This worked example concerns the DUF1934 domain-containing protein from the Cyanobacteriota/Melainabacteria group.

Target sequence: MDPVSDLKKLKRSVYIDVCHTQSLNGMDPVEIEEDVEGALYQVDPQTYILAFDSDLNGRKVTTTVKVGQDTVSLVKIGDVHSRQTFAVDQWLASQFFYGGGSIVCRNFTKKLDYVLTPDGGLIEVLYELWSGDTHLGYFNLELFIR

Starting binder sequence: PIDDFIDDMLDKFPEEMQEKILRKSKEFTEKKGLDFKELLFKVGVFVEIFGPKEEYMDKFLNAPR

This is the structural model for those sequences.
């Protein structure tokens, strides 16, 4: 049957437990958790897209996570705007946009693990950020999709 | 460009929270001997990653030391 129709059948409403942990240099670690609803899409046999909205005091941020081929990309749009790409043991970009331009940081991913089916699973990314020669800190993102 | 990034971050919060961010950051830098503008840049990165929610900022500013 039509391959496009089959991909649409893999769209699923999901619940997502989001756990962010960060340790900025010179500051104690902070852990932030949220429980949100979103959608999980299988766009091909090895690639998933997760999308969800966060409600931040009536301000909205939509997060899109693309996972496949040992790569995670993370896009936030709304009251913040950023694009980050992660792959283990690689220096890649974390770009943060503001009204007049952007700040580009380098990231280095120390751990990137995921186990996904059309019904959900787990994504984990442990990375560090650098601005030029300044180490900003360590970040861990865990997404439990159910 | 860093100044504009920091100003954009502060503008996401009500004036009371803006004052708190500046005050707590100054106190922290004085206690630890850090650069104030550099710390505010790190605060801005926190906001970009976690989102501009006052609850998250309060956790960040009040983290144990």

Every structure and every outcome described here is a model's prediction, and none has been measured in an experiment.

## Trial 1: Glu54Asp

Residue 54 of the binder lies in helix 4. Within the binder, the Glu54Asp change is predicted to leave affinity for the target about the same, so the starting design remains the best so far. Glu54 only grazes the target's Asn57. Asp54 packs against Asn57 and hydrogen-bonds to it through both backbone and side chain, while the backbone of the binder's Pro52 gains a hydrogen bond to the same residue. Both side chains carry the same charge, which may be why the replacement is tolerated; the added contacts bring no predicted gain.

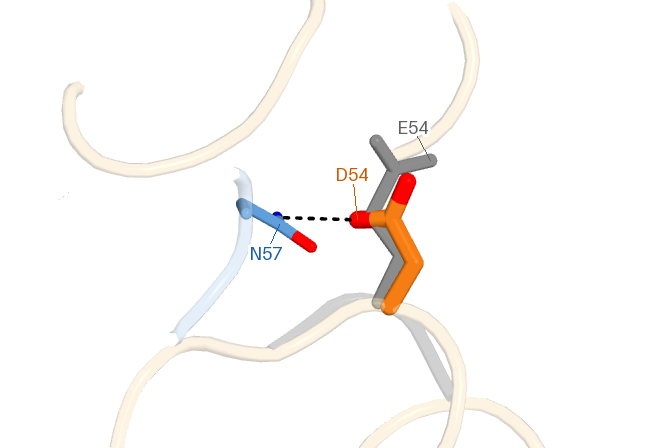
Glu54Asp is shown beside the target's Asn57, with the old side chain in gray, the new one in orange and the target's residue in blue. Throughout, dashed lines are the polar contacts of just the one model drawn; the text counts only contacts that most of the models share.

## Trial 2: Val47Pro, Phe50Leu, Glu54Asn

The first two replacements fall in helix 3, the third in helix 4. Carrying all three, the binder is predicted to be severely impaired in binding relative to the best design so far, which stays in place. Before the change, Phe50 packs on the target's His20, Gln22 and Ile32, while Val47 and Glu54 lightly touch Val80 and Asn57. For the variant, the model settles on no reliable placement, so no new contacts can be read. Proline commonly disrupts helices, a plausible contributor, but the three replacements cannot be separated.

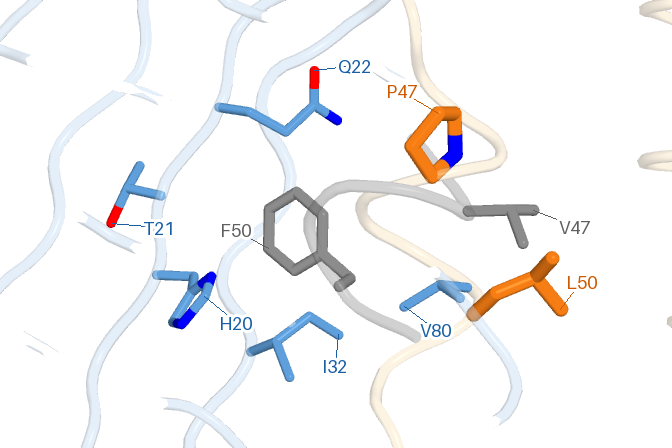
Val47Pro and Phe50Leu are laid onto the earlier design's pose, near the target's His20, Gln22, Ile32 and Val80.

## Trial 3: Asp8Glu, Glu48Gln, Arg65Asp

These replacements are spread over helix 1, helix 3 and the C-terminal loop. The interaction between the target and this variant is predicted to be essentially unaffected, and the starting design is kept. Glu8 still packs on the target's Tyr98, as Asp8 does, and its side chain adds a hydrogen bond to the backbone of Gly99. Gln48 keeps Phe96 but loses Val80, and its side chain hydrogen-bonds to the backbone of His81 and Phe97. Asp65 loses Arg65's packing and salt bridge with the target's Asp28, as expected when like charges meet. Gains and losses may offset each other.

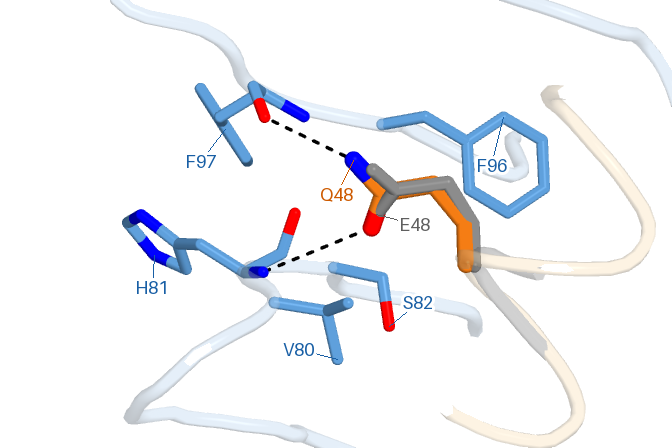
Glu48Gln is shown among the target's Val80, His81, Ser82, Phe96 and Phe97.

## Trial 4: Phe41Tyr, Phe60Leu

Residue 41 is in helix 3 and residue 60 in helix 4. Tested against the target, this variant is predicted to be about level with the best design so far, which is retained. Tyr41 keeps Phe41's packing on the target's Ile103, Ser131 and Leu136, and adds a hydrogen bond to Ser131. Leu60 keeps only Met27, where Phe60 also reaches Leu24 and Val30. The binder's Lys42 and Phe46 now touch Leu24 instead. The smaller leucine probably covers less surface, a loss that the tyrosine's new bond and the neighbors' shifts may balance.

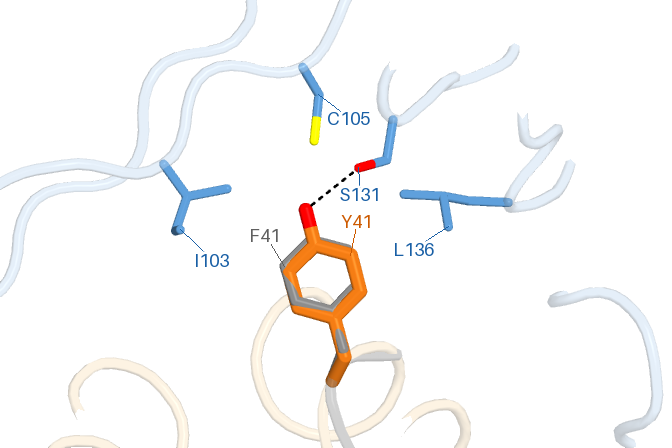
Phe41Tyr is shown against the target's Ile103, Cys105, Ser131 and Leu136.

## Trial 5: Val47Ala, Glu54Ser

Helix 3 and helix 4 each take one replacement. Against the best design so far, the pair is predicted to leave the protein a poorer binder, so it is not carried forward. Ala47 touches the target's Val80 as lightly as Val47 does. Ser54, shorter and uncharged, loses Glu54's slight contact with Asn57. Elsewhere, the binder's Phe28 leaves Gly26 and Tyr56 leaves Leu56. Less hydrophobic bulk at position 47 could contribute, but the two replacements are not tested apart.

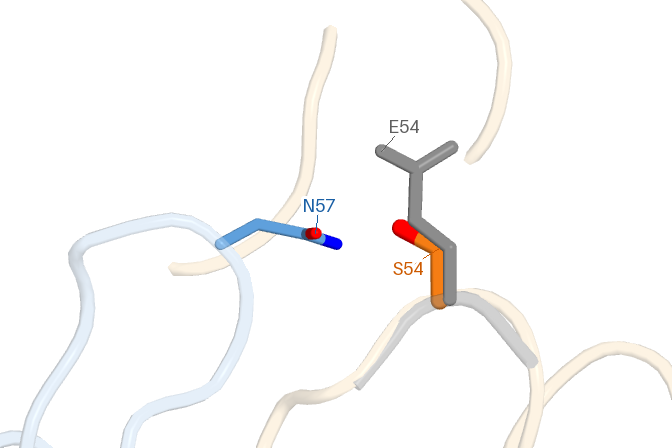
Glu54Ser is shown near the target's Asn57.

## Trial 6: Ala63Ser

Residue 63 sits near the end of helix 4. Within the binder, the Ala63Ser change is predicted to make little difference to affinity for the target, and the starting design still stands. Ala63 lightly touches the target's Asp28, Pro29 and Val30; Ser63 lightly touches Asp28 and Val30. Further off, Lys53 gains packing on Asn57, while Phe28, Leu39 and Pro52 lose contacts with Gly26, Met27 and Leu56. Serine is nearly as small as alanine, which may explain why so little changes overall.

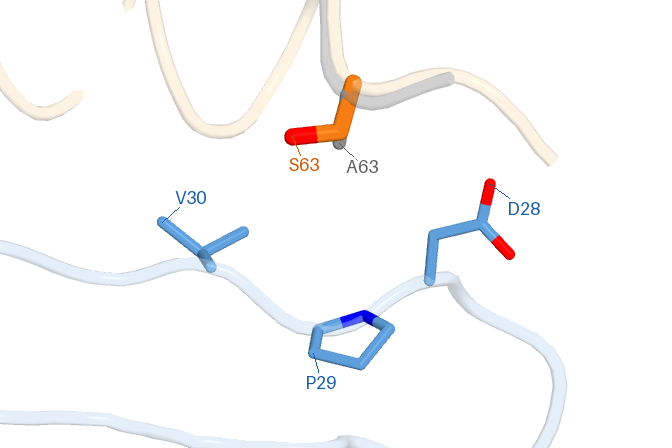
Ala63Ser is shown beside the target's Asp28, Pro29 and Val30.

## Trial 7: Lys32Asn, Glu48Gln

Residue 32 is in helix 2 and residue 48 in helix 3. Carrying both replacements, the binder is predicted to be improved in binding relative to the best design so far, and this variant takes its place. Neither Lys32 nor Asn32 steadily touches the target. Gln48 keeps Glu48's packing on the target's Val80 and Phe96, and its side chain gains a hydrogen bond to the backbone of Phe97. Phe28 loses Gly26, and Lys42 loses its bond to the backbone of Asn25. An uncharged amide may suit this partly hydrophobic spot, but the credit cannot be divided between the replacements.

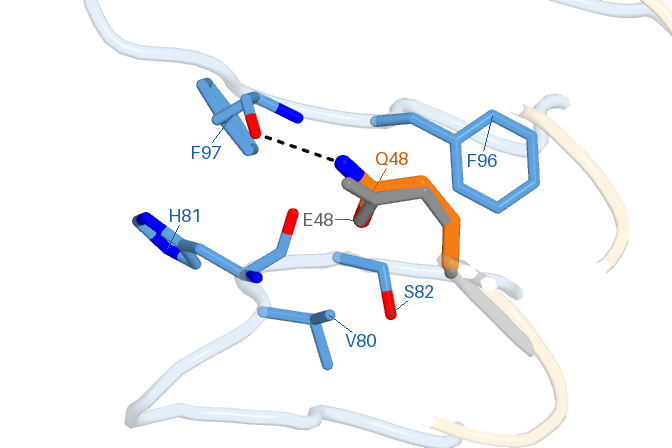
Glu48Gln is shown with the target's Val80, His81, Ser82, Phe96 and Phe97.

## Trial 8: Phe5Asp, Gln48Ile, Lys53Leu

The positions lie in helix 1, helix 3 and the loop before helix 4. The interaction between the target and this variant is predicted to suffer badly, and the Trial 7 design is kept. Phe5 packs on the target's Tyr98 and Ile103, Gln48 on Val80 and Phe96 with its bond to the backbone of Phe97, and Lys53 on Leu56 and Asn57. The variant yields no dependable pose. A charged aspartate is a poor substitute for phenylalanine against hydrophobic neighbors, though any of the three could be at fault.

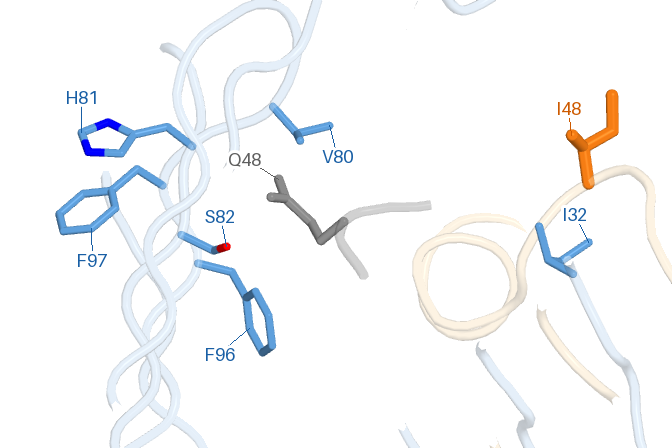
Gln48Ile is laid onto the earlier design's pose, near the target's Ile32, Val80, His81, Ser82, Phe96 and Phe97.

## Trial 9: Met17Glu

Residue 17 is in helix 2. Set against the target, the Met17Glu variant is predicted to be an improvement on the best design so far, and it is carried forward. Neither Met17 nor Glu17 has a steady contact with the target. Elsewhere, the backbone of Pro52 gains a hydrogen bond to the target's Arg59, and Glu54 gains a hydrogen bond to Asn57 and a salt bridge with Arg59. Those contacts fit a better interface, but nothing at position 17 itself shows how the replacement brings them about.

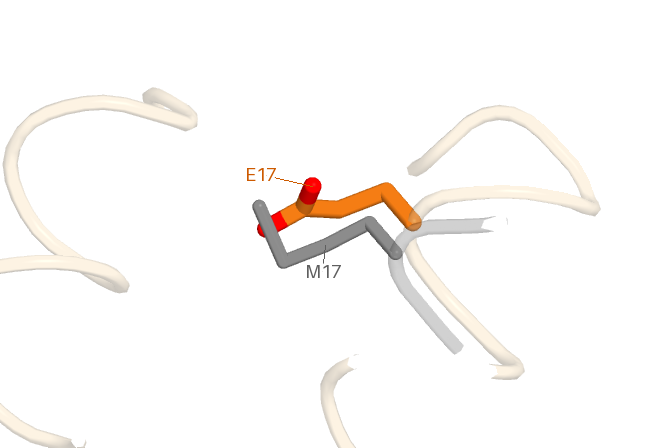
Met17Glu is shown with no target residue close enough to be drawn.

## Trial 10: Phe13Ile

Residue 13 is in the loop between helices 1 and 2. Against the best design so far, Phe13Ile is predicted to leave the protein a much poorer binder, and the Trial 9 design remains. Phe13 packs on the target's Arg59; Ile13 has no steady contact. Gln48 also loses Val80, and Phe60 exchanges Met27 for Gln22, while Lys12 gains packing on Asp79 and Phe46 on Gln22. An aromatic ring can pack well on arginine, and isoleucine has none, but the lost contacts alone hardly account for so large a drop.

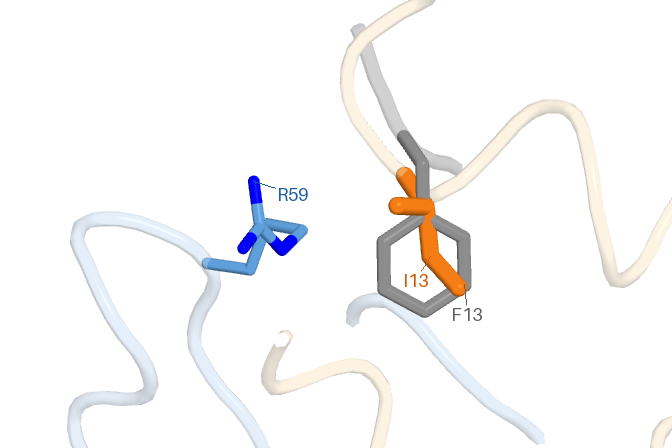
Phe13Ile is shown near the target's Arg59.

## Trial 11: Pro1Asn

Residue 1 opens the N-terminal loop. Within the binder, the Pro1Asn change is predicted to leave affinity for the target about the same, so the Trial 9 design stays. Both residues use their backbone to hydrogen-bond to the target's Tyr98. Because the side chain is not what makes this contact, its identity probably matters little here.

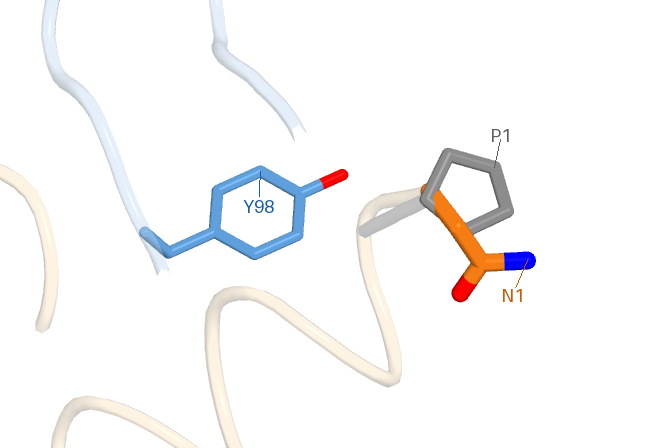
Pro1Asn is shown beside the target's Tyr98.

## Trial 12: Val45Leu, Arg65Glu

Residue 45 is in helix 3 and residue 65 at the C-terminus. Carrying both replacements, the binder is predicted to be impaired in binding relative to the best design so far, which is unchanged. Leu45 keeps Val45's packing on the target's Phe96 but loses Leu136. Glu65 loses Arg65's light contacts with Gly26, Met27 and Asp28, and Phe41 loses Ser131. Leu39, Lys42 and Phe46 gain contacts with Met27, the backbone of Asn25 and Gln22. Glutamate's negative charge is poorly matched to Asp28, but the share due to each replacement is unknown.

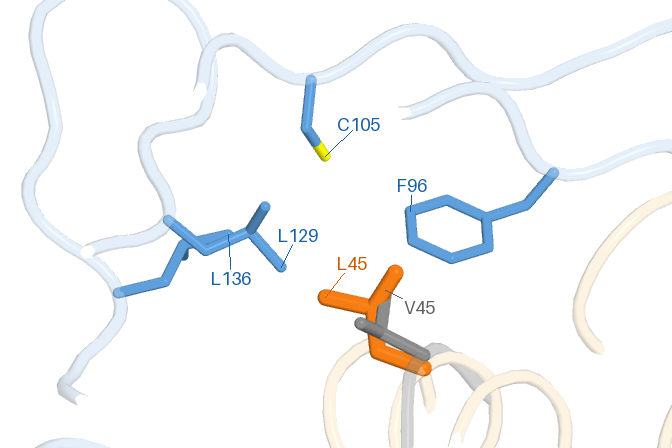
Val45Leu is shown among the target's Phe96, Cys105, Leu129 and Leu136.

## Trial 13: Phe36Tyr

Residue 36 is in helix 3. The interaction between the target and the Phe36Tyr variant is predicted to be essentially unaffected, and the Trial 9 design is retained. Neither Phe36 nor Tyr36 has a steady contact with the target. The two side chains are similar in size and both aromatic, so the replacement is probably mild for the binder itself.

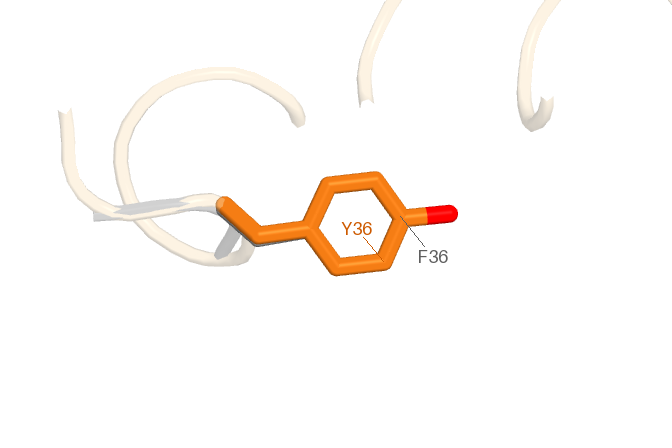
Phe36Tyr is shown with no target residue close enough to be drawn.

## Trial 14: Ile49Val, Glu54Asp, Tyr56Met

Residue 49 is in helix 3, and residues 54 and 56 are in helix 4. Set against the target, this variant is predicted to be a marked regression from the best design so far, which is kept. Val49 still packs on the target's Phe96 and Phe139. Asp54 keeps the hydrogen bond to Asn57 but loses the salt bridge with Arg59. Met56 keeps Ile32 but loses Leu56. Phe50 also loses Phe139, and Lys53 and Glu55 lose Asn57, while Phe46 and Phe60 gain Gln22 and Leu24. Smaller or non-aromatic side chains may fill the site less well, but no single replacement can be blamed.

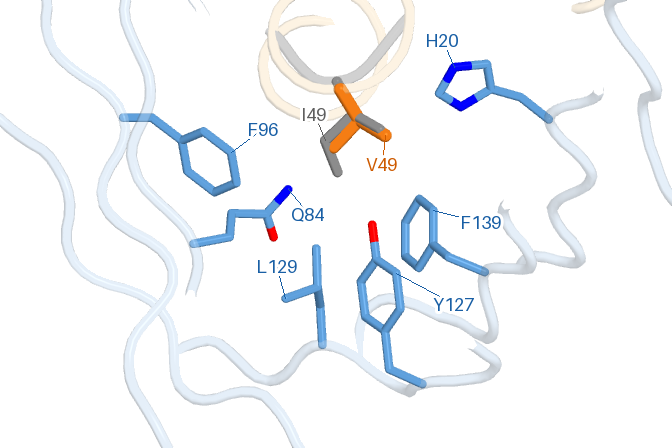
Ile49Val is shown among the target's His20, Gln84, Phe96, Tyr127, Leu129 and Phe139.

## Trial 15: Phe46Leu, Ile49Gln, Pro52Asp

The first two replacements are in helix 3, the third in the loop after it. Against the best design so far, they are predicted to leave the protein a much poorer binder, and they are dropped. Leu46 exchanges Phe46's packing on the target's Val30 for Gln22, Leu24 and Phe139. Gln49 loses Ile49's packing on Phe96 and Phe139; its side chain hydrogen-bonds to Gln84 and Tyr127, its backbone to Lys76. Asp52 gains a salt bridge with Arg59 but loses Pro52's backbone bond to Arg59 and its packing on Arg59 and Val80. Lys12, Val45 and Phe50 also lose contacts. Polar glutamine probably suits the hydrophobic patch poorly, though the effects are not isolated.

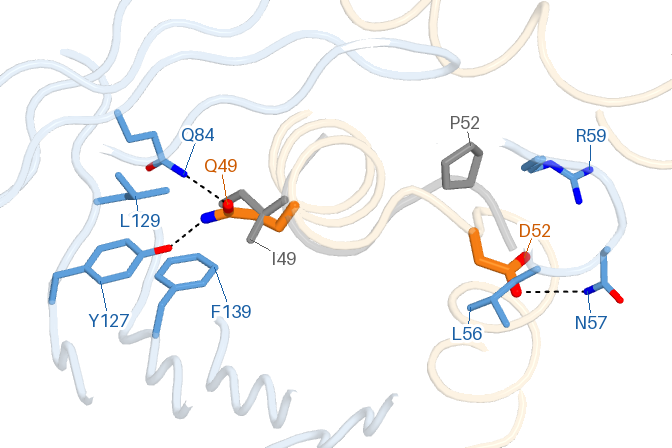
Ile49Gln and Pro52Asp are shown with the target's Leu56, Asn57, Arg59, Gln84, Tyr127, Leu129 and Phe139.

## Trial 16: Phe46Arg

Residue 46 in helix 3 is replaced alone. Within the binder, the Phe46Arg change is predicted to decrease affinity for the target, so the Trial 9 design stands. Phe46 packs on the target's Val30. Arg46 instead packs on Gln22 and hydrogen-bonds to it. Phe28 and Phe60 lose Met27, and Glu54 loses its bond to Asn57. A charged side chain is a weaker match than phenylalanine for hydrophobic Val30, and the polar bond apparently does not compensate.

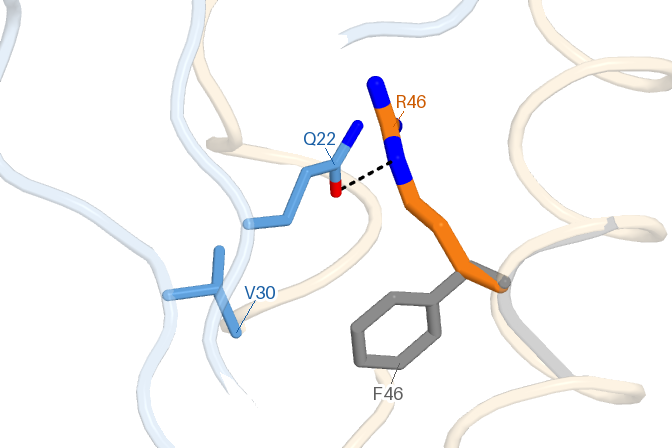
Phe46Arg is shown near the target's Gln22 and Val30.

## Trial 17: Pro1Asn, Leu39Phe, Pro64Leu

The replacements fall in the N-terminal loop, helix 3 and the C-terminal loop. Carrying them, the binder is predicted to be improved in binding relative to the best design so far, and it becomes the new reference. Asn1 keeps the backbone bond to the target's Tyr98, and neither Leu39 nor Phe39 has a steady contact. Leu64 packs on Met27, where Pro64 only brushes Asp28. Glu38 gains a hydrogen bond to Thr134, and Ala63 a backbone-to-backbone bond with Asp28. Phe28 trades Met27 for Gly26, while Pro52 and Glu54 lose bonds to Arg59 and Asn57. Leucine against methionine is a good hydrophobic match, but Leu39Phe and Pro64Leu are never separated.

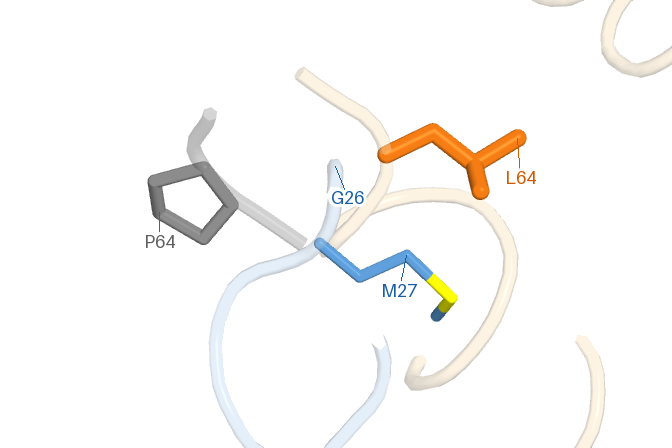
Pro64Leu is shown near the target's Gly26 and Met27, with the old binder laid onto the new pose.

## Trial 18: Lys12Leu, Phe60Met

Residue 12 is in helix 1 and residue 60 in helix 4. The interaction between the target and this variant is predicted to suffer, and the Trial 17 design remains the best. Leu12 keeps the backbone bond to the target's Arg59 and packs on it, but loses the Lys12 side chain's bond to the backbone of Asp79. Met60 still packs on Met27. Arg65 loses its packing on Gly26 and Met27 and its bond to the backbone of Met27, while Asp8, Lys42 and Phe46 gain contacts. Leucine cannot replace lysine's polar bond, a likely but unisolated part of the loss.

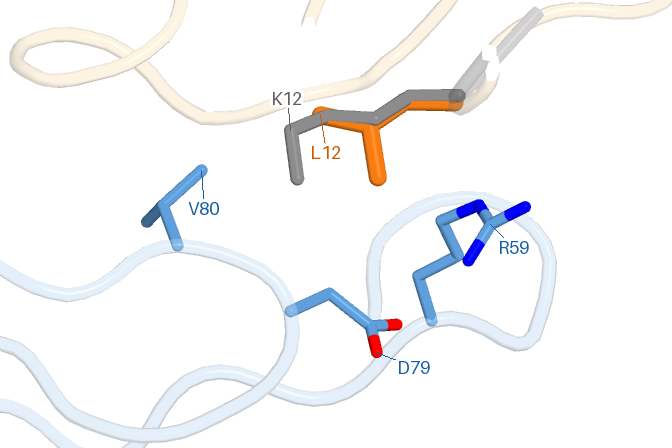
Lys12Leu is shown beside the target's Arg59, Asp79 and Val80.

## The best design and what the target wants

The best design overall is the Trial 17 variant, predicted to be far better than the start. It carries Pro1Asn, Met17Glu, Lys32Asn, Leu39Phe, Glu48Gln and Pro64Leu.

Final binder sequence: NIDDFIDDMLDKFPEEEQEKILRKSKEFTEKNGLDFKEFLFKVGVFVQIFGPKEEYMDKFLNALR

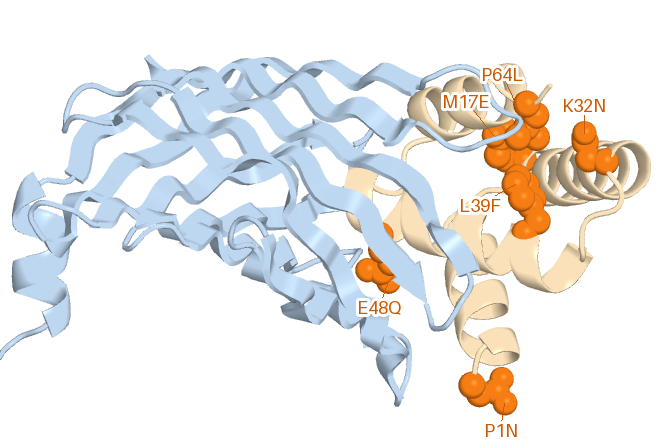
The whole final complex is shown with the target in pale blue, the binder in pale orange and the side chains that differ from the start as orange spheres.

The predictions favor a binder that presents a hydrophobic face from helix 3, flanked by polar contacts. Phe41, Val45, Phe46, Ile49 and Phe50 cover a surface that includes the target's Val30, Ile32, Phe96, Ile103, Leu136 and Phe139. Phenylalanine is preferred to arginine at 46, shown by a single replacement. Tyrosine at 41 appears tolerable. Changes at 45, 49 and 50 appear only in losing combinations, so keeping those residues is prudent rather than proven.

Phe13 should stay aromatic: its replacement by isoleucine, tested alone, is predicted to be very costly. Phe5 and Tyr56 probably also merit keeping, on weaker evidence. At 48, glutamine can pack and hydrogen-bond to the target's backbone; it appears in one improved variant and one unchanged one, always with other replacements.

At the edges, Lys12 offers a polar bond to the backbone of Asp79, and Glu54 can pair with Asn57 and Arg59. Aspartate at 54 is tolerated alone in the starting design. Arg65 suits the target's Asp28, yet its loss is not always penalized. Position 1 contributes through its backbone, so its side chain is fairly free.

What to avoid, on these predictions, is charge in place of the aromatic at 46 and, more tentatively, at 5, polarity at 49, and proline within helix 3. Met17Glu adds a last lesson: a residue that does not touch the target can still matter, even when the contacts do not show why.